# Fitting an antibody Fv to a ToxN/AbiQ family toxin

How can an antibody cover nonpolar helical side chains while satisfying the charges and backbone groups beside them? That is the problem posed by this site on a Clostridium ToxN/AbiQ family toxin, from a type III toxin-antitoxin system.

Target: MDFIYLTKQFYLDYINCTEIERKLERPYIMFKIKIDEIEFAIPLRSNINHKHVYWTDKANNCGLDFSKTVVITDSNYINTLTVPHIRQNEYDCLIRREYIIKNQLKAYIRLYKKALKHTHIDKNAILCGYSTLQYFHEELNIN

Starting Fv: VH: QVQLVQSGAEVKKPGSSVKVSCKASGGTFSMVTVHWVRQAPGQGLEWIGRIFLLLNEANYNQKFKGRATITADKSTSTAYMELSSLRSEDTAVYYCARLTGLDRAVLDYWGQGTLVTVSS VL: QIQLTQSPSSLSASVGDRVTITCSASSSIDYTYWYQQKPGKAPKAWIYYTTNLASGVPSRFSGSGSGTDYTLTISSLQPEDFATYYCQQHYSIPKTFGGGTKVEIK

Folding the sequences together gives this model.
Amino acid sequence: MDFIYLTKQFYLDYINCTEIERKLERPYIMFKIKIDEIEFAIPLRSNINHKHVYWTDKANNCGLDFSKTVVITDSNYINTLTVPHIRQNEYDCLIRREYIIKNQLKAYIRLYKKALKHTHIDKNAILCGYSTLQYFHEELNIN
Amino acid sequence: QVQLVQSGAEVKKPGSSVKVSCKASGGTFSMVTVHWVRQAPGQGLEWIGRIFLLLNEANYNQKFKGRATITADKSTSTAYMELSSLRSEDTAVYYCARLTGLDRAVLDYWGQGTLVTVSS
Amino acid sequence: QIQLTQSPSSLSASVGDRVTITCSASSSIDYTYWYQQKPGKAPKAWIYYTTNLASGVPSRFSGSGSGTDYTLTISSLQPEDFATYYCQQHYSIPKTFGGGTKVEIK
């Protein structure tokens, strides 16, 4: 189970990807997870206002935001110098939950791929256009 | 905070064309879809069309098909609506608007409007 | 295309009155969306997904409905509620608006 920060280089290489967000004080804590040889990173965010989330503190709308998932395409994007500090109540929701989180991420990716085929429907266009997965079509084998 | 800023009012002759711009400015702003809606004086709202920027996919109200062209430049966060073969009934305020985030699907950010007057 | 018929086209009511605006679709839709517009200004999002209030909308507003018949209700009309209200559907293209309901305070 891997909690990481992404490197400054990651955010520089993706600086024009509007939906890939960065906080001013420090980067988001990322939950790193592997599916079918693809390395994903899911940010732990607060004040999330949608349902595509693994909740860690629902009272404060905090959790893993699947809509902001990125693909790690280079090992140099993983910060090996700084270990993230996670609030204990959120850590407790995440520890030993990798299998559940993986299945929920798989479901989100399937939803994204299905929505991409029907973008004339506004909810599908919104889902795809606000999702950071739009920047990883090659890695996801989307034509 | 985040705003949609439209180009200024225009006076046009029948048979000509108009191109209205809509620029996102202020803060971080995803310009995922941009809709164009018009309102003739004293009248209700009429949807012209929209563009989905990811796929560069435009869809039109068939009333305007052949006359309306909606485009966007993601690098400048600017959308455009061009209406050709103008007639007096095209006199209206033209709005750009954006759908809100993942769970709402409502037009929550609107430009200030651009008055287009078509007079002979 | 799906036509939205709003009723009434205008109304005049006293502060404190319960006001109901209807929106009827020519065929079944999934949700309706409501906008408030004051003179000289762009519309503002008011209700989304039939029942959900947009940010900053007072709790005296509510939305309901399904299929072809939808309503916006103001439980106790206030002077600041003077505006025109529009319903909208996003179910099919072209996206369509109702004709609007102008609410005037007596």

Nothing here is measured: the structures are predictions, and every outcome is computed from them. Numbering is sequential along each chain. Antibody residues are marked heavy or light, and all others belong to the target. The baseline is the best design so far.

## Trial 1

Q: What does heavy T28S, in CDR-H1, do to the starting design?

A: It is predicted to be tolerated, and the baseline stays unchanged. Threonine and serine both only graze target Thr18, so the missing methyl group appears to matter little.

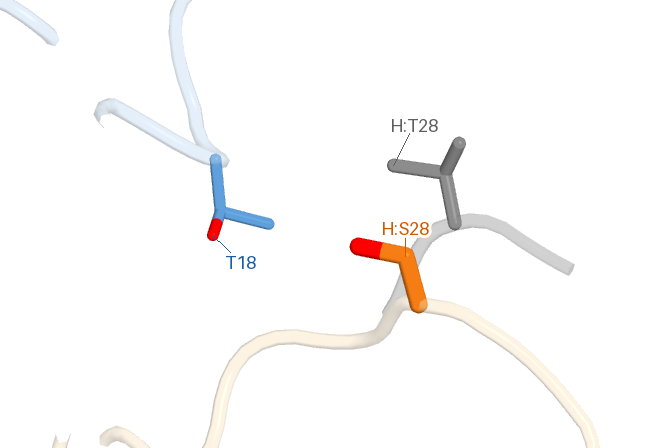
Heavy T28S beside target Thr18, with the old side chain gray, the new one orange and target residues blue. In every panel, a dashed line is a polar contact in that particular model; a bond that most other predictions lack is treated as absent in the text.

## Trial 2

Q: How does heavy L55K, in CDR-H2, fare?

A: It scores above the baseline and is carried forward. Leucine rests against target Leu116 and Thr119. Lysine still lies against Thr119, and adds hydrogen bonds to that residue and the Leu116 backbone. A long carbon chain with a donor at its tip plausibly suits this partly polar spot. Elsewhere, heavy Arg50 gains a salt bridge to target Asp122, while heavy Asp103 loses its bond to the target Lys51 backbone.

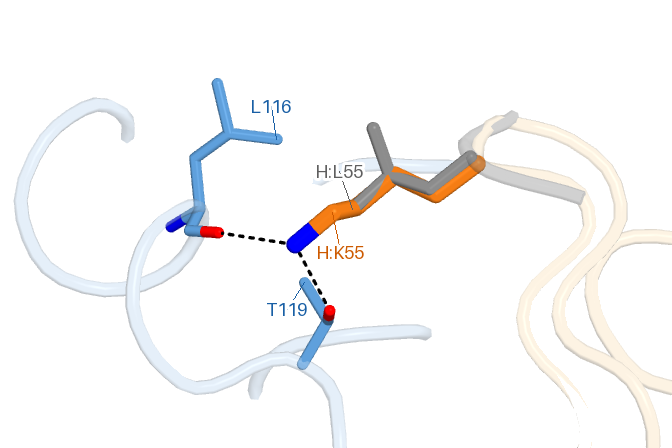
Heavy L55K with target Leu116 and Thr119.

## Trial 3

Q: What follows from heavy N59D/T100V, in CDR-H2 and CDR-H3?

A: The predicted effect is negative, and the pair is dropped. Aspartate brushes target His120 as asparagine does, while valine loses threonine's faint contact with target Tyr130. Target Asp122 trades its salt bridge with heavy Arg50 for a hydrogen bond with light His90. This trial cannot divide the blame between the substitutions.

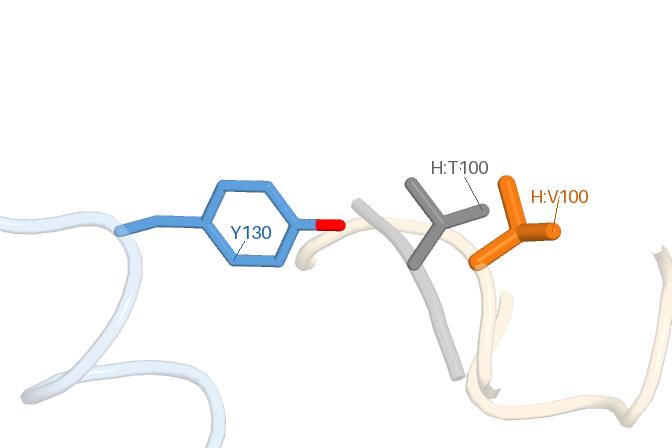
Heavy T100V with target Tyr130.

## Trial 4

Q: What is the effect of heavy R50N, in CDR-H2?

A: It is predicted to be very damaging, so arginine stays. Arginine hydrogen-bonds to the target Thr119 backbone and pairs with Asp122, whereas the short, neutral asparagine scarcely reaches Asp122. Heavy Lys55 and heavy Glu57 also lose interactions with Thr119, suggesting that arginine helps seat the whole loop.

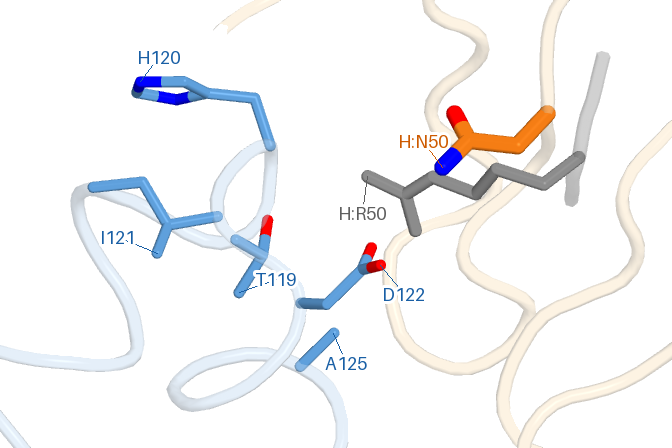
Heavy R50N with target Thr119, His120, Ile121, Asp122 and Ala125.

## Trial 5

Q: How does heavy S30Y/L54V, in CDR-H1 and CDR-H2, compare with the baseline?

A: It scores far below and is discarded. Tyrosine gives up serine's hydrogen bond to target Glu19, bonding to Glu21 and touching Thr18 instead. Valine keeps leucine's contact with target Gln134 but loses Cys128. The heavy Arg50 salt bridge and the heavy Lys55 bond to target Leu116 also disappear. Either change in size could be shifting the loops.

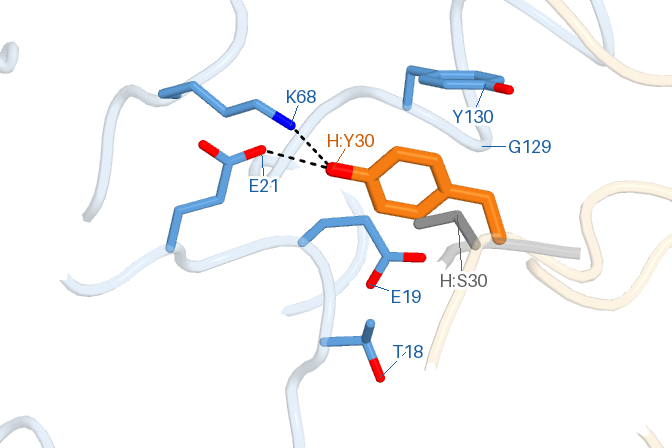
Heavy S30Y with target residues including Thr18, Glu19, Glu21 and Tyr130.

## Trial 6

Q: What happens with heavy R98A, at the base of CDR-H3?

A: The predicted effect is strongly negative, and the baseline stands. Arginine only skims target Tyr130 in this baseline, and alanine makes no lasting contact, which hardly explains so large a drop. Heavy Phe52 and heavy Glu57 lose some packing too, so arginine may support the shape of the binding loops.

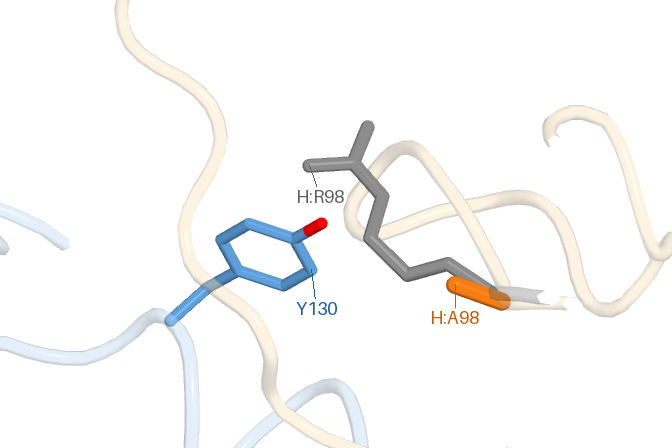
Heavy R98A with target Tyr130.

## Trial 7

Q: What comes of heavy E57L/G101R, in CDR-H2 and CDR-H3?

A: The pair is predicted to be severely damaging and is not kept. In the baseline, glutamate hydrogen-bonds to target Thr119, and glycine lightly touches Ile126 and Tyr130. Leucine's side chain cannot form that bond, and arginine needs far more room than glycine. The variant cannot be placed reliably on the target, so both explanations are conjecture.

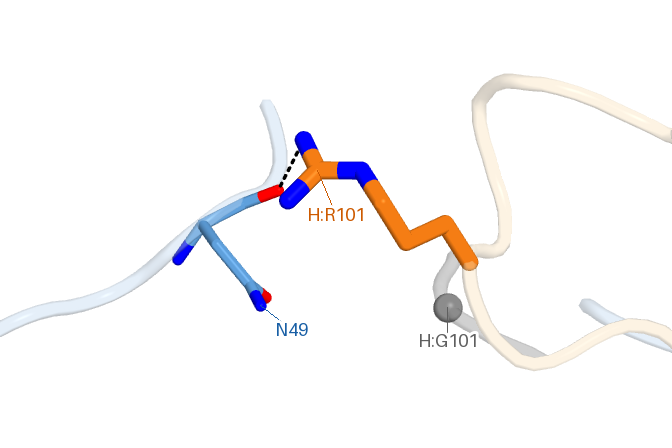
Heavy G101R with target Asn49.

## Trial 8

Q: Where does heavy F29L/V32P, within CDR-H1, leave the design?

A: The pair is predicted to be advantageous and joins the baseline. Leucine grazes target Thr18 as phenylalanine does, and proline, like valine, sits against Gly129 and Tyr130. Elsewhere, heavy Asp103 gains a hydrogen bond to target Asn49, while some packing against Cys128 and Tyr130 is lost. The contacts leave the gain unexplained. Proline may stiffen the loop, but neither substitution is tested alone.

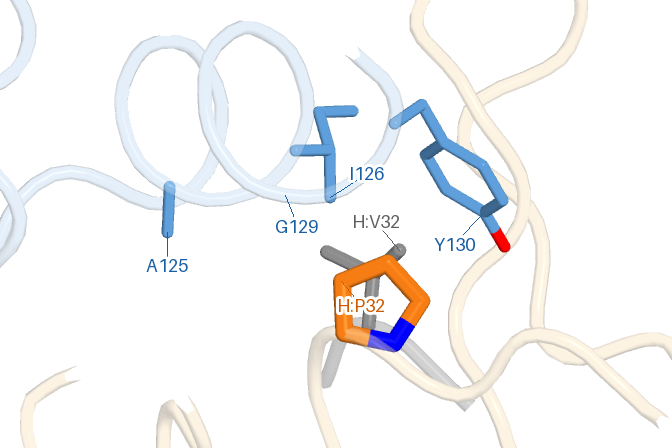
Heavy V32P with target Ala125, Ile126, Gly129 and Tyr130.

## Trial 9

Q: How does heavy R50T/L54Y/E57Y/N59S, all in CDR-H2, turn out?

A: It scores far below the baseline, which is retained. The original residues hydrogen-bond to target Thr119 and His120, pair with Asp122, and lie against His120 and Gln134. Removing two charges and adding two bulky rings may disrupt this network, though the variant has no trustworthy modelled placement to confirm it.

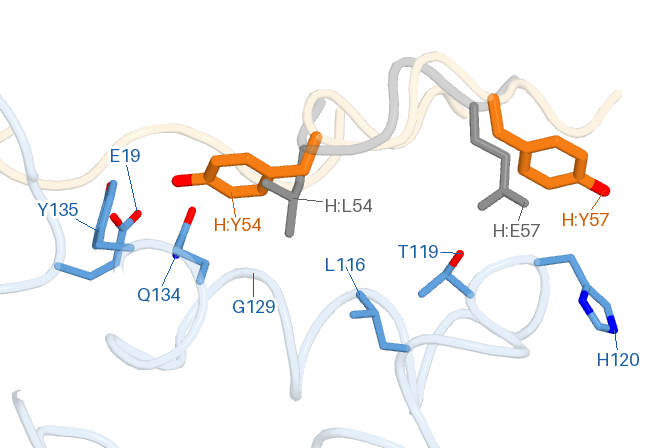
Heavy L54Y/E57Y laid onto the baseline pose, with target residues including Leu116, Thr119, His120 and Gln134.

## Trial 10

Q: What does heavy F52L, in CDR-H2, bring?

A: Its predicted effect is negative, so phenylalanine remains. The ring spans target Thr119, Ala125 and Gly129, while leucine reaches only the first two. A flat ring probably covers the helix better where glycine leaves it exposed. Heavy Arg50 also loses its salt bridge, and new polar contacts from heavy framework Lys74 to target Glu19 and Tyr135 apparently do not compensate.

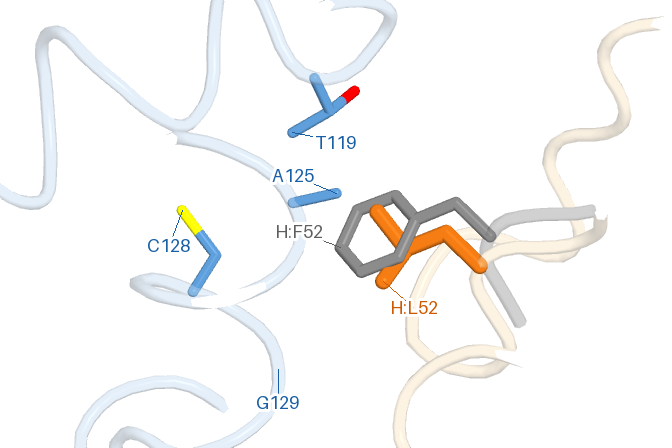
Heavy F52L with target Thr119, Ala125, Cys128 and Gly129.

## Trial 11

Q: How does heavy T100V, in CDR-H3, do on its own?

A: It is predicted to be damaging and is set aside. Both residues make only glancing contact with target Ile126 and Tyr130, while heavy Asp103 switches from target Asn49 to the Lys51 backbone. Since valine resembles threonine in shape, the hydroxyl may help organize the loop, although direct contacts do not show this.

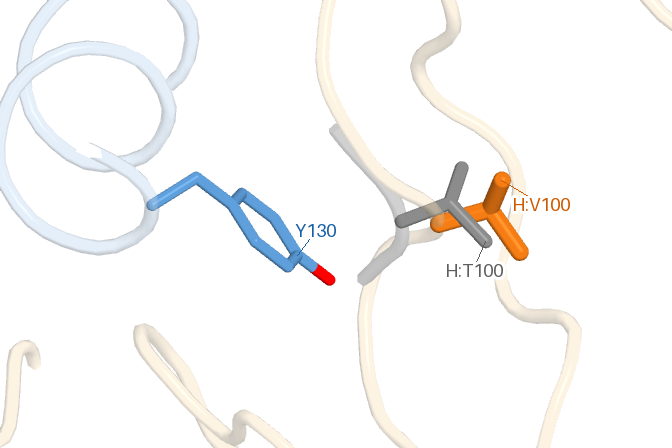
Heavy T100V beside target Tyr130.

## Trial 12

Q: What results from heavy L102I/V106I in CDR-H3, together with light H90T/I93Y in CDR-L3?

A: The combination scores above the baseline and replaces it. Light Tyr93 hydrogen-bonds to target Asp122 and the His120 backbone, where isoleucine has no stable contact. Heavy Ile102 keeps target Leu127 but exchanges Lys123 and Ile126 for His50 and Tyr130. The other two positions stay off the target. The heavy Thr100 backbone gains a bond to Tyr130, and heavy Arg50 loses its salt bridge. Tyrosine's reach and hydroxyl offer a plausible explanation, but credit belongs to the set.

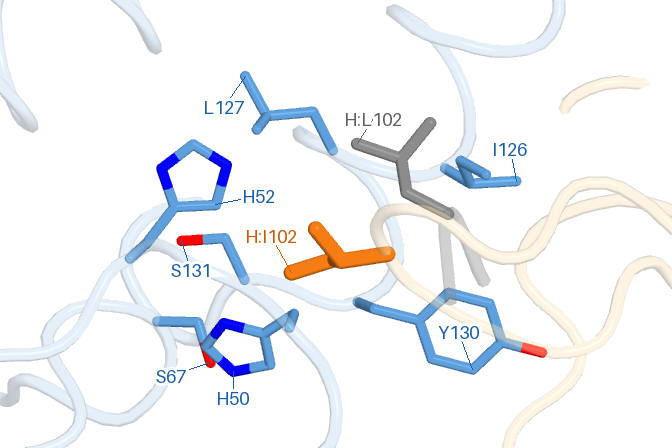
Heavy L102I with target residues including His50, Ile126, Leu127 and Tyr130.

## Trial 13

Q: What is the outcome of heavy D103S, in CDR-H3?

A: The predicted effect is sharply negative, and aspartate is kept. Aspartate lies against target His50 and hydrogen-bonds to the Lys51 backbone, whereas serine bonds to the Asn49 backbone. Heavy Ile102 loses target Leu127, and heavy Arg104 loses Asn49. The carboxylate may hold CDR-H3 against this target loop in a way a small hydroxyl cannot.

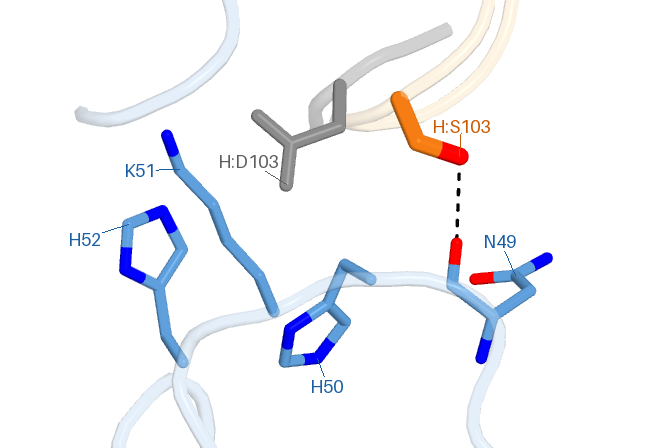
Heavy D103S with target Asn49, His50, Lys51 and His52.

## Trial 14

Q: How does the design respond to heavy L54H, in CDR-H2?

A: It scores far below the baseline, so leucine stays. Leucine rests against target Gln134, and histidine's rigid, polar ring may fit poorly there. With no dependable placement for the variant, the cause remains uncertain.

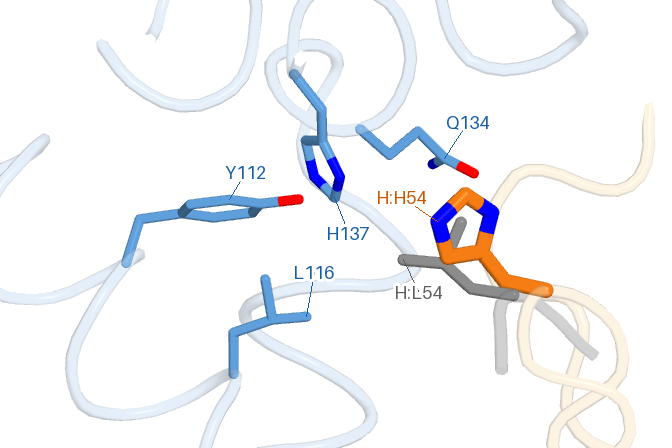
Heavy L54H laid onto the baseline pose, with target Tyr112, Leu116, Gln134 and His137.

## What this target wants

The best design comes from trial 12 and is predicted to be far better than the start. It carries heavy F29L/V32P/L55K/L102I/V106I and light H90T/I93Y.

Final Fv: VH: QVQLVQSGAEVKKPGSSVKVSCKASGGTLSMPTVHWVRQAPGQGLEWIGRIFLLKNEANYNQKFKGRATITADKSTSTAYMELSSLRSEDTAVYYCARLTGIDRAILDYWGQGTLVTVSS VL: QIQLTQSPSSLSASVGDRVTITCSASSSIDYTYWYQQKPGKAPKAWIYYTTNLASGVPSRFSGSGSGTDYTLTISSLQPEDFATYYCQQTYSYPKTFGGGTKVEIK

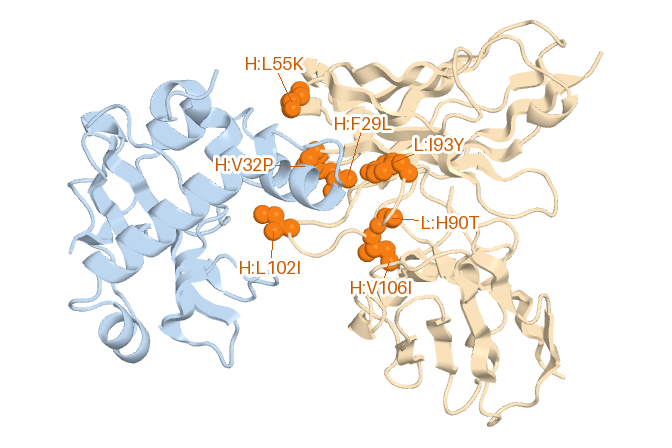
The final complex, with the target pale blue, the binder pale orange and substituted side chains as orange spheres.

The predictions favor long polar side chains around target Leu116, Thr119, His120 and Asp122, supplied by heavy Arg50, Lys55 and Glu57 and by light Tyr93 and Lys95, the last forming a salt bridge with Asp122. Along target Ala125 to Tyr130, they favor nonpolar cover from an aromatic heavy Phe52 and from heavy Pro32, Leu99 and Ile102. At the edges, the preferred design sets heavy Asp103 against target His50 and Lys51, heavy Ser30 against Glu19, and heavy Leu54 against Gln134.

The predictions disfavor shortening heavy Arg50, Phe52 or Asp103. Every variant replacing heavy Leu54 also fares badly, though only histidine is tested alone. Heavy Arg98 and Thr100 are best preserved as well, even when their modelled contacts look slight.